The target is a thioesterase from Pseudomonadota.

Target sequence: MPAFETTRKILFEHCDPAGIVFYPRYFEMLNNVVEEWFEDFLGVSFAQLHGERHSGIPTVSLQADFKKPSRLGDVVTFRYGIEKLGGSSLTARFEIHGPDGLRLSGQQVLVHVDINVMKPTPFPDDLRAGLERTRIDVSN

Starting minibinder sequence: GRFDLRDLARAYRRERRLERIIARNFDFLRRFYFREYEVEIYRNKRDRRLRLVVAEDRRGGVFFLLARIDRRGNLRPERARFFNRRFRFLRR

Modelled complex:
């Protein structure tokens, strides 16, 4: 199954003084990618999620393995797919690719919450149906 | 090696335990602010090329990076973990 994909250009604001991506900036970009995934693929913008559904989807943990640095001016591709889909949570795999290969990869745990009380709530049926279409094959 | 970021991930719920794990394995080198993060850099006591870089934002997010210094003095990232103190109870 194809994963959700989108691109980012590495900007000055993402980099340390040597022009290499300062590592927390990758994860800020990943947060923006999750918003794009929800809006462009799932059909639910974060404004609708928070404002109309009173829900959120915070990242509760993340891990990453680094292969190569990214530099100012690089264009990188984020690949994103769901490895496990629970009642109120999901584990996603992400990969960040440059033109010459993989820059880093990892896993992200997102939890669907009621933002008024910050407690996990089940994914509603329409959202779950969309999430199922983002599932990836993790065999072997 | 001996030290693994999983030890920090397991301890993130208990700040005093996290501090003890870091102090047992690493010497503090420096602290500074960069791009809205408070950054601390530590050097491993047994492997002087190994660094722990801890970046903390104002919203409770904590980013741990294990990285190595190469012969030229460049920091080479290897593994990272993130967790947020405000959301630590959501992972049940």
């Amino acid at each position: 199954m194809p994963a959700f994909e989108t691109t980012r250009k590495i900007l000055f604001e993402h980099c340390d003084p040597a022009g290499i991506v300062f590592y927390p900036r990758y994860f800020e970009m990943l947060n923006n990618v999750v918003e794009e995934w929800f809006e462009d693929f799932l059909g639910v913008s974060f404004a609708q999620l928070h404002g109309e559904r009173h829900s959120g989807i915070p990242t509760v943990s993340l891990q990453a393995d680094f292969k190569k640095p990214s530099r100012l001016g690089d264009v990188v591709t984020f690949r994103y797919g769901i490895e496990k889909l629970g009642g109120s949570s999901l584990t996603a795999r992400f990969e960040i690719h440059g033109p010459d290969g993989l820059r880093l990869s990892g896993q992200q745990v997102l939890v669907h919450v009621d933002i008024n009380v910050m407690k996990p709530t089940p994914f509603p049926d329409d959202l779950r149906a969309g999430l199922e279409r983002t599932r990836i094959d993790v065999s072997n | 090696g001996r030290f693994d970021l999983r030890d920090l991930a397991r301890a993130y719920r208990r700040e005093r335990r996290l501090e003890r794990i870091i102090a047992r394995n690493f010497d503090f080198l420096r602290r500074f602010y960069f791009r809205e993060y408070e950054v601390e850099i530590y050097r491993n006591k047994r492997d002087r090329r190994l660094r722990l870089v801890v970046a903390e934002d104002r919203r409770g997010g904590v980013f741990f990076l294990l990285a190595r210094i190469d012969r030229r003095g460049n920091l080479r990232p290897e593994r990272a973990r993130f967790f947020n103190r405000r959301f630590r109870f959501l992972r049940r």

Nothing here has been measured: the structures and all effects on binding are a model's predictions.

## Variant 1: R35G+R81K

The binder's loop residue Arg35 hydrogen-bonds to the backbone of target Phe12 and Cys15 and lies against Glu13, Phe22 and Arg25. Binder Arg81, on strand 5, hydrogen-bonds to target Gln63.

Predicted binding is about the same, so the starting design remains the parent. Lys81 keeps the bond to Gln63, while Gly35 gives up nearly all contact, suggesting that the Arg35 side chain is dispensable.

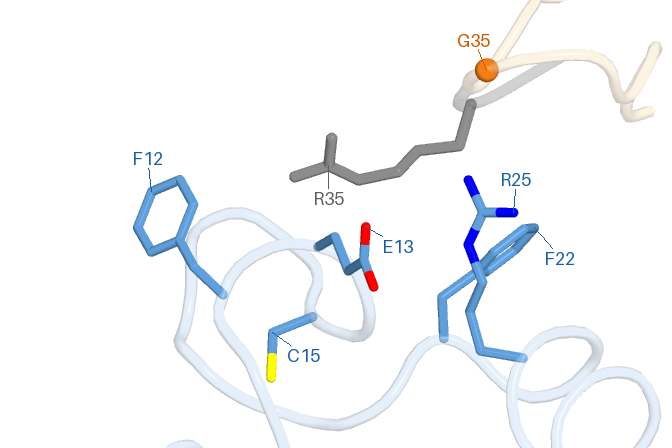
R35G beside target Phe12, Glu13, Cys15, Phe22 and Arg25, with the old side chain gray, the new one orange and target residues blue. In every panel, a dashed line is a polar contact in that particular model; the text follows the consensus of the predictions, so the two can differ.

## Variant 2: F63L+F64T

On binder strand 4, Phe63 rests against target Tyr23, Pro24 and Phe27, while Phe64 only grazes Tyr23.

The variant comes out behind in the prediction and is dropped. Neither new residue holds a steady contact, and the binder shifts, pulling its Phe34 off target Asp16, Pro17 and Phe22. This strand may help seat the binder, though either change could be responsible.

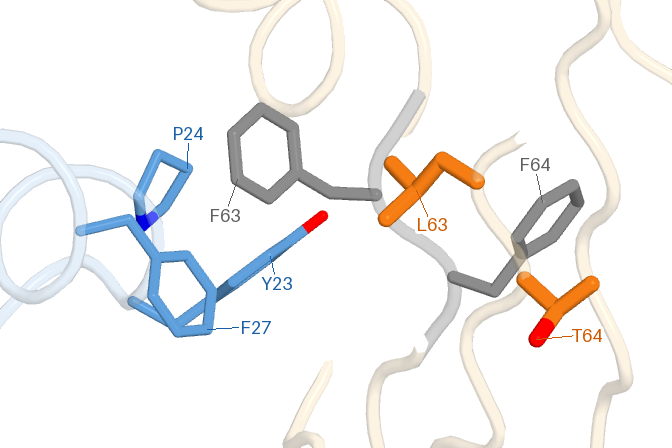
F63L+F64T with target Tyr23, Pro24 and Phe27.

## Variant 3: V54I+A80W

Binder Val54, on strand 3, scarcely reaches target Tyr23. Ala80, on binder strand 5, touches target Phe27 and Phe66 and pairs with the backbone of Ala64.

The changes are predicted to be harmless, but bring no gain and are not kept. Ile54 stays marginal, while Trp80 extends to target Tyr23, Tyr26, Leu62 and Leu104. There seems to be room for a large ring, yet more contact need not mean a better design.

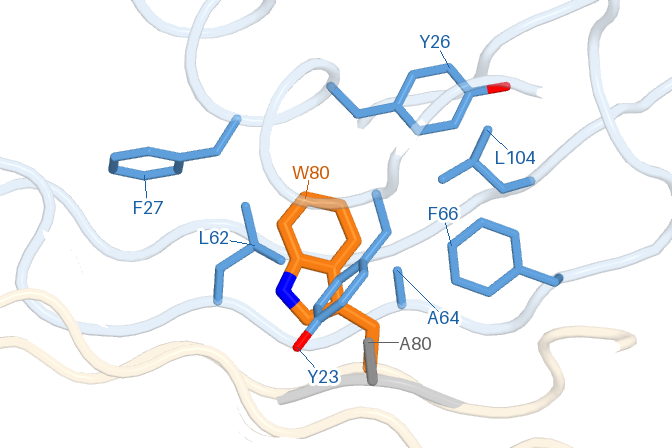
A80W among target Tyr23, Tyr26, Phe27, Leu62, Ala64, Phe66 and Leu104.

## Variant 4: A55H+R91F

Ala55, on binder strand 3, meets target Tyr23 through packing and a backbone hydrogen bond. The binder's loop residue Arg91 leans on target Val60.

By the model, this variant is less likely to bind, and the parent stays. His55 has no stable contact, Phe91 only brushes target Pro58, and the binder moves. Histidine may be too bulky beside Tyr23, but its effect is not isolated.

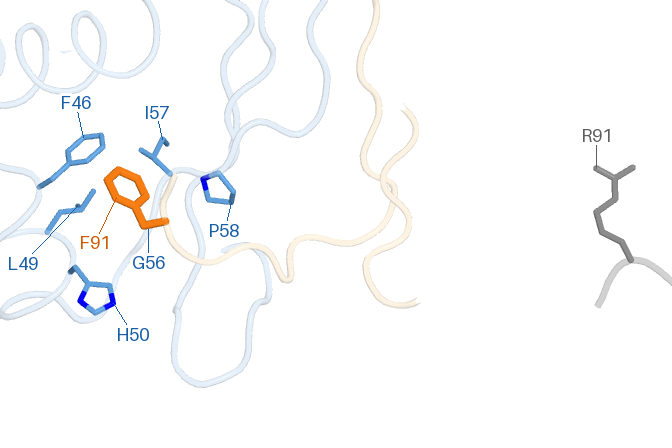
R91F near target Phe46, Leu49, His50 and Pro58, with the old binder laid onto the new pose.

## Variant 5: E78Y+L90F

Binder Glu78, on strand 5, pairs with the backbone of target Phe66. Leu90, in a binder loop, nestles among target Val60, Val111, Val113 and Pro120.

The pair is predicted to weaken binding and is discarded. Tyr78 preserves the backbone bond, whereas Phe90 leaves the hydrophobic patch and just skims target Met118. A plausible reading is that the patch fits branched leucine better than a broad ring.

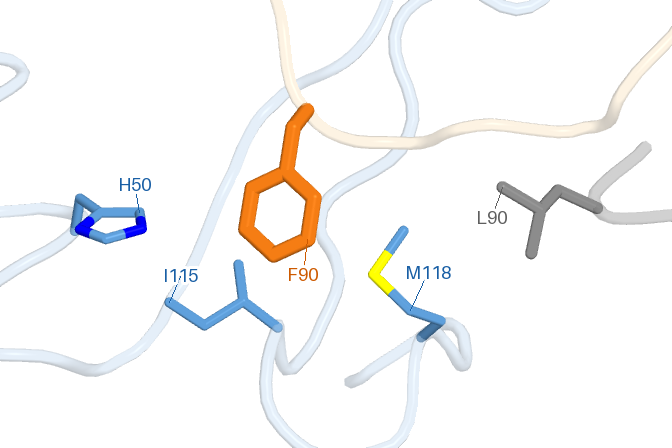
L90F near target His50, Ile115 and Met118, with the old binder laid onto the new pose.

## Variant 6: F87L

The binder's loop residue Phe87 sits against target Pro58 and Met118.

The prediction hardly moves, and the parent is retained. Leu87 still touches Pro58, and binder Phe89 picks up Met118, perhaps compensating for the smaller side chain.

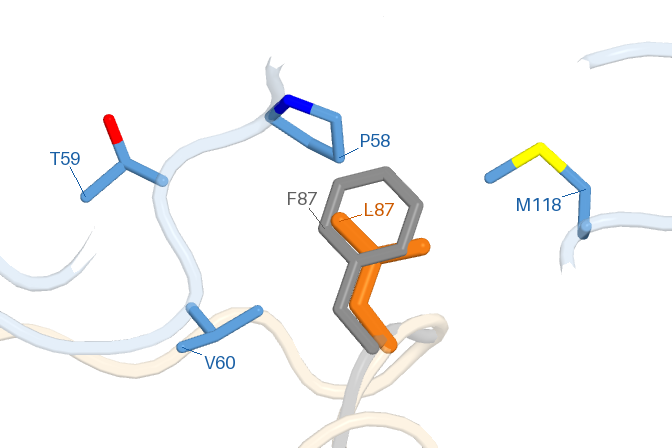
F87L with target Pro58, Thr59, Val60 and Met118.

## Variant 7: R35E+R79G

Binder Arg35 lies near the like charge of target Arg25, while binder Arg79, on strand 5, forms a salt bridge with target Asp65.

Together the changes are predicted to be harmful, and neither is kept. Glu35 gains a salt bridge to Arg25, but Gly79 loses the one to Asp65. Since position 35 tolerated glycine earlier, suspicion falls on Gly79, which could also loosen its strand.

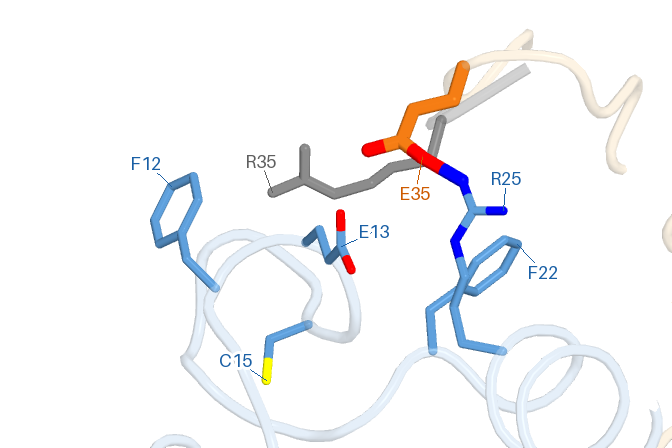
R35E with target Phe12, Glu13, Cys15, Phe22 and Arg25.

## Variant 8: V54Y+F87Y

Binder Val54 is at the fringe of target Tyr23, and binder Phe87 contacts target Pro58 and Met118.

This variant draws level in the prediction, leaving the parent in place. Tyr54 remains peripheral and Tyr87 keeps the same partners, so both sites appear tolerant.

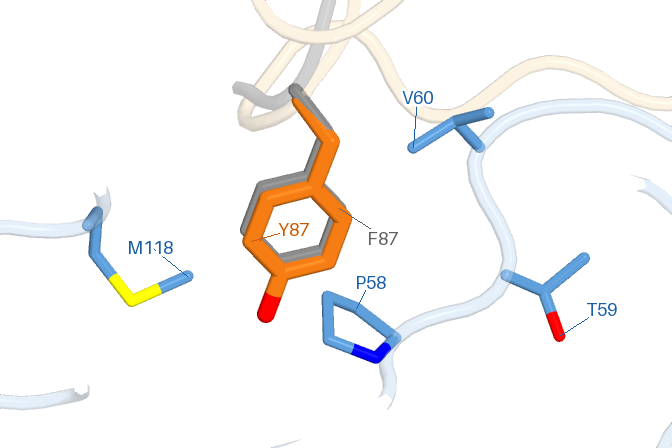
F87Y with target Pro58, Thr59, Val60 and Met118.

## Variant 9: F82Q+F87I

Phe82, on binder strand 5, covers target Thr59, Ser61 and Leu62 and pairs with the Leu62 backbone. Binder Phe87 meets target Pro58 and Met118.

Weaker binding is predicted, so the changes are set aside. Ile87 retains both partners, but Gln82 holds only Leu62. Losing the ring at 82 is the likelier cause, given that position 87 has accepted other side chains.

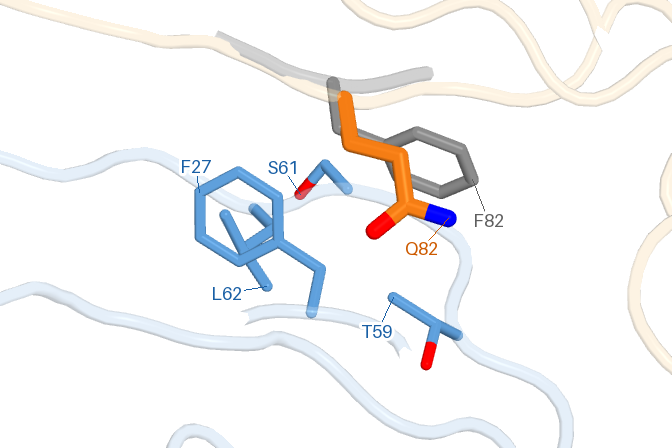
F82Q with target Phe27, Thr59, Ser61 and Leu62.

## Variant 10: R13G+E15P

Neither Arg13, in the binder's first helix, nor Glu15, in the following loop, has a lasting target contact.

The model finds the variant about as likely to bind as the parent, which stays. The new residues also make no steady contact, which probably explains the indifference.

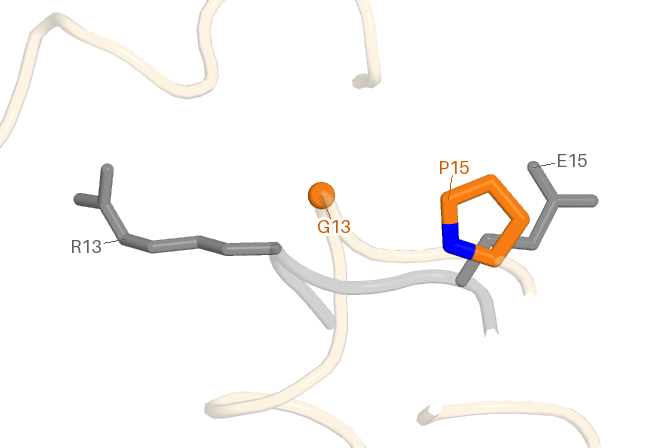
R13G+E15P, with no target residue close enough to draw.

## Variant 11: R81T+R91L

Binder Arg81 lies along target Gln63 and hydrogen-bonds to it, while binder Arg91 touches target Val60.

This variant comes out ahead in the prediction and becomes the parent. Thr81 hydrogen-bonds to the backbone of target Leu62, and Leu91 stays on Val60. Binder Phe83 and Phe89 gain contacts with target Ser61 and Met118, respectively. Threonine suits strands and leucine suits a nonpolar neighbor, so either could contribute.

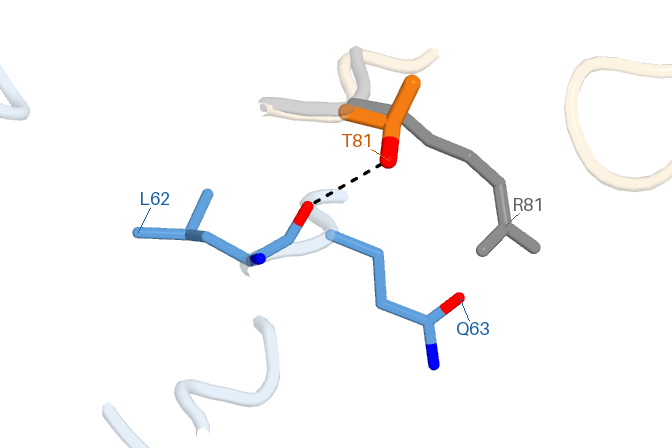
R81T with target Leu62 and Gln63.

## Variant 12: F63S+F82Y

In the new parent, binder Phe63 contacts target Tyr23, Pro24 and Phe27, and binder Phe82 contacts target Thr59 and Leu62.

The pair is predicted to strengthen binding, and both changes carry forward. Ser63 hydrogen-bonds to Tyr23 and still touches Phe27, while Tyr82 keeps the old contacts and adds Phe27. The gain may come from a small hydroxyl group suiting Tyr23, from the longer reach at 82, or from both.

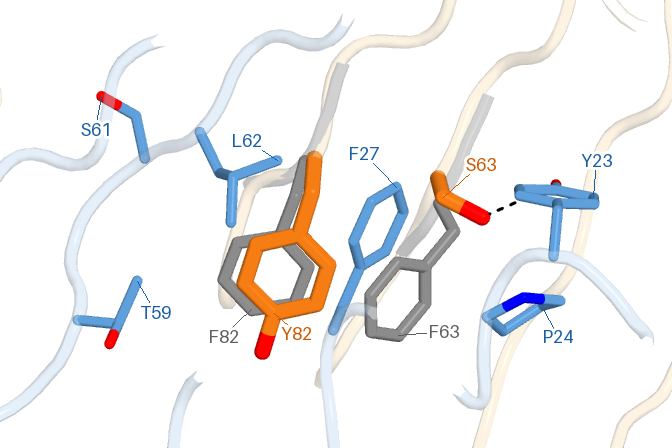
F63S+F82Y with target Tyr23, Pro24, Phe27, Thr59, Ser61 and Leu62.

## Variant 13: F26T+T81Y

Binder Phe26, on strand 1, has no regular partner on the target. Binder Thr81 bonds to the backbone of target Leu62.

Predicted binding is essentially unchanged, and the parent stands. Tyr81 trades that bond for packing against target Gln63, while Thr26 stays out of contact. A neutral pair can mean two inert changes or effects that cancel.

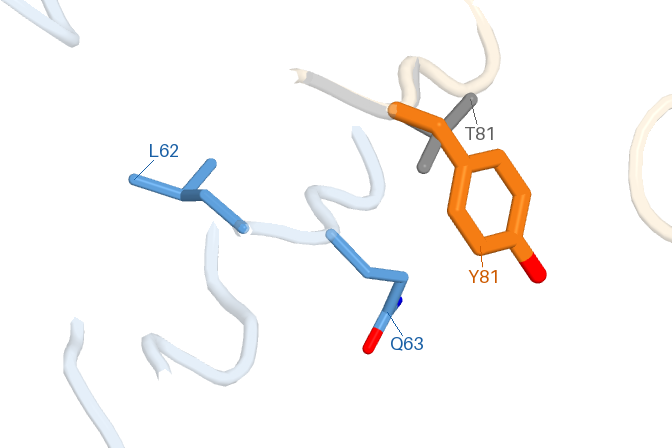
T81Y with target Leu62 and Gln63.

## Variant 14: I41V

Ile41, on binder strand 2, makes no steady contact with the target.

The change is predicted to be harmless but no help, and is not adopted. Val41 is likewise off the interface, where one methyl group seems to matter little.

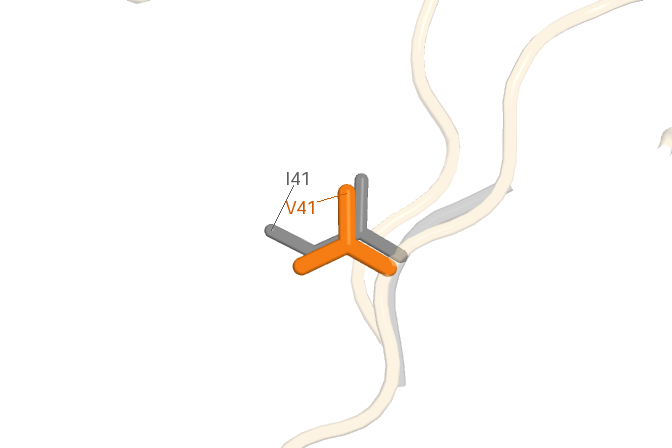
I41V, with no target residue close enough to draw.

## Variant 15: V39N+S63F

Val39, on binder strand 2, lightly brushes target Phe22. Binder Ser63 hydrogen-bonds to target Tyr23 and touches Phe27.

The variant falls far behind in the prediction and is rejected. Phe63 contacts Tyr23 and Phe27 without the hydrogen bond, and the binder shifts, detaching its Phe34 from target Asp16, Pro17 and Phe22. Earlier parents accommodated Phe63, so polar Asn39 may be unsettling the sheet, although Phe63 might also fit poorly alongside binder Tyr82.

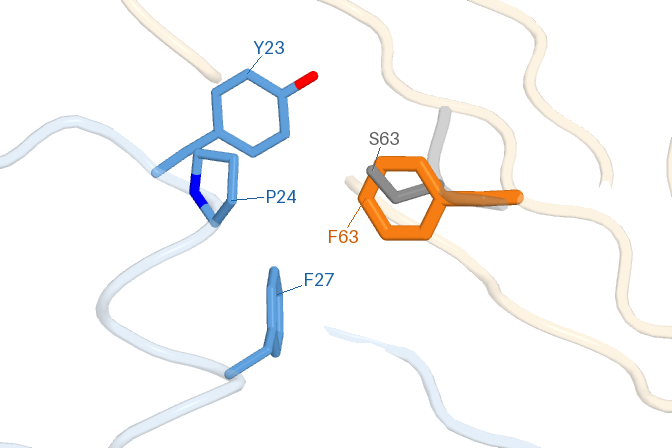
S63F with target Tyr23, Pro24 and Phe27.

## Variant 16: T81Y

Binder Thr81, bonded to the backbone of target Leu62, now changes alone.

By the model, the variant is more likely to bind, and it becomes the parent. Tyr81 lies against target Gln63 with no other contacts changing, suggesting that ring packing is worth more here than the lost hydrogen bond. F26T may have masked this benefit in variant 13, though the contacts do not show how.

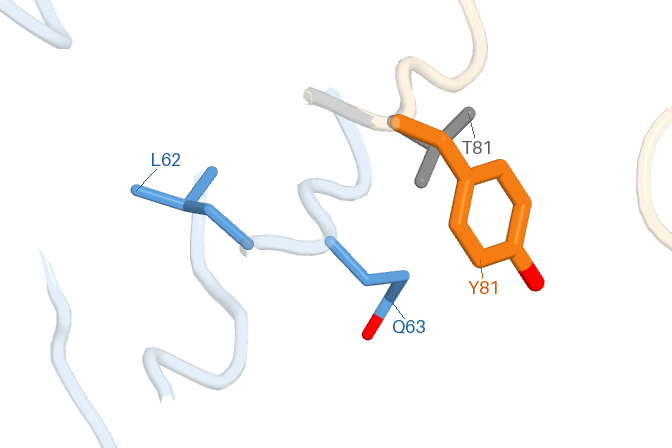
T81Y beside target Leu62 and Gln63.

## Variant 17: N44L+L65G

Binder Asn44, on strand 2, has no stable target contact. Leu65, on binder strand 4, touches both Tyr23 and Phe66 of the target.

The changes are predicted to be very harmful, and the parent is kept. The model cannot place the binder with confidence, so no new contacts can be read. Glycine probably removes a hydrophobic link between the target rings and weakens the strand, but Leu44 may share the blame.

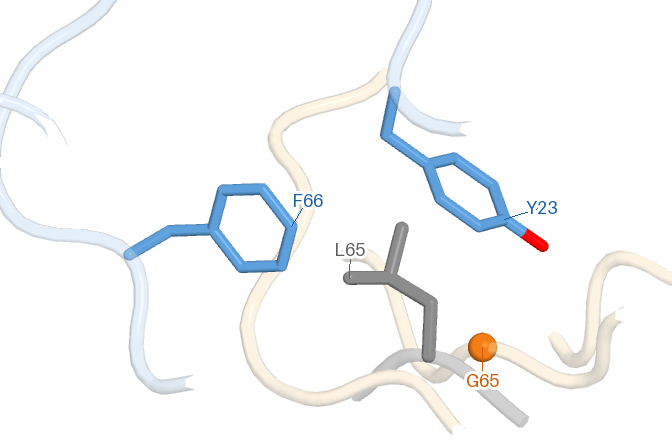
L65G with target Tyr23 and Phe66.

## The final design

The best design is variant 16, which carries F63S+R81Y+F82Y+R91L relative to the start. It comes out far ahead of the starting design in the prediction, with a confidently modelled interface.

Final sequence: GRFDLRDLARAYRRERRLERIIARNFDFLRRFYFREYEVEIYRNKRDRRLRLVVAEDRRGGVSFLLARIDRRGNLRPERAYYFNRRFRFLLR

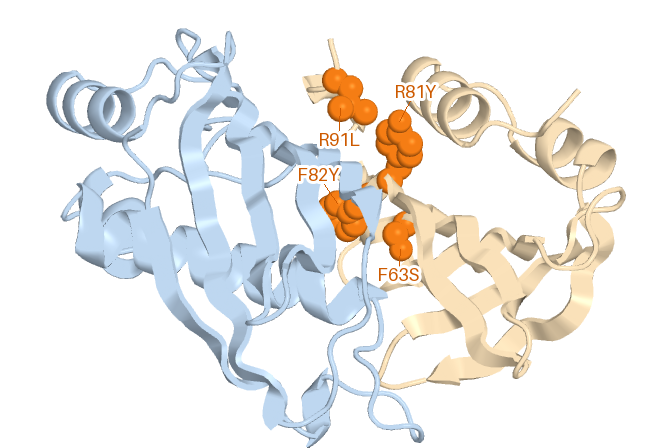
The whole final complex, with the target pale blue, the binder pale orange and side chains that differ from the start as orange spheres.

## What this target wants

The predictions favor a binder strand whose positions 78, 80 and 82 pair with the backbone of target Phe66, Ala64 and Leu62. Along it, they favor arginine at 79 facing target Asp65, tyrosine at 81 against Gln63, and an aromatic ring at 82. Only Tyr81 shows a benefit as a lone change.

Around target Tyr23, the favored binder has small Ala55, hydrogen-bonding Ser63 and hydrophobic Leu65. Binder Phe34 and Tyr37, never varied, supply rings against target Phe22, with Tyr37 also bonding to target Glu28. Leucines at binder positions 90 and 91 suit the nonpolar surface around target Val60, while positions 54, 80 and 87 allow some variety.

The predictions argue against glycine at binder positions 65 or 79, bulky rings at 55, 90 or 91, polar amides at 39 or 82, and F63L+F64T. Each warning comes from paired changes, so the blame on any single residue remains an inference.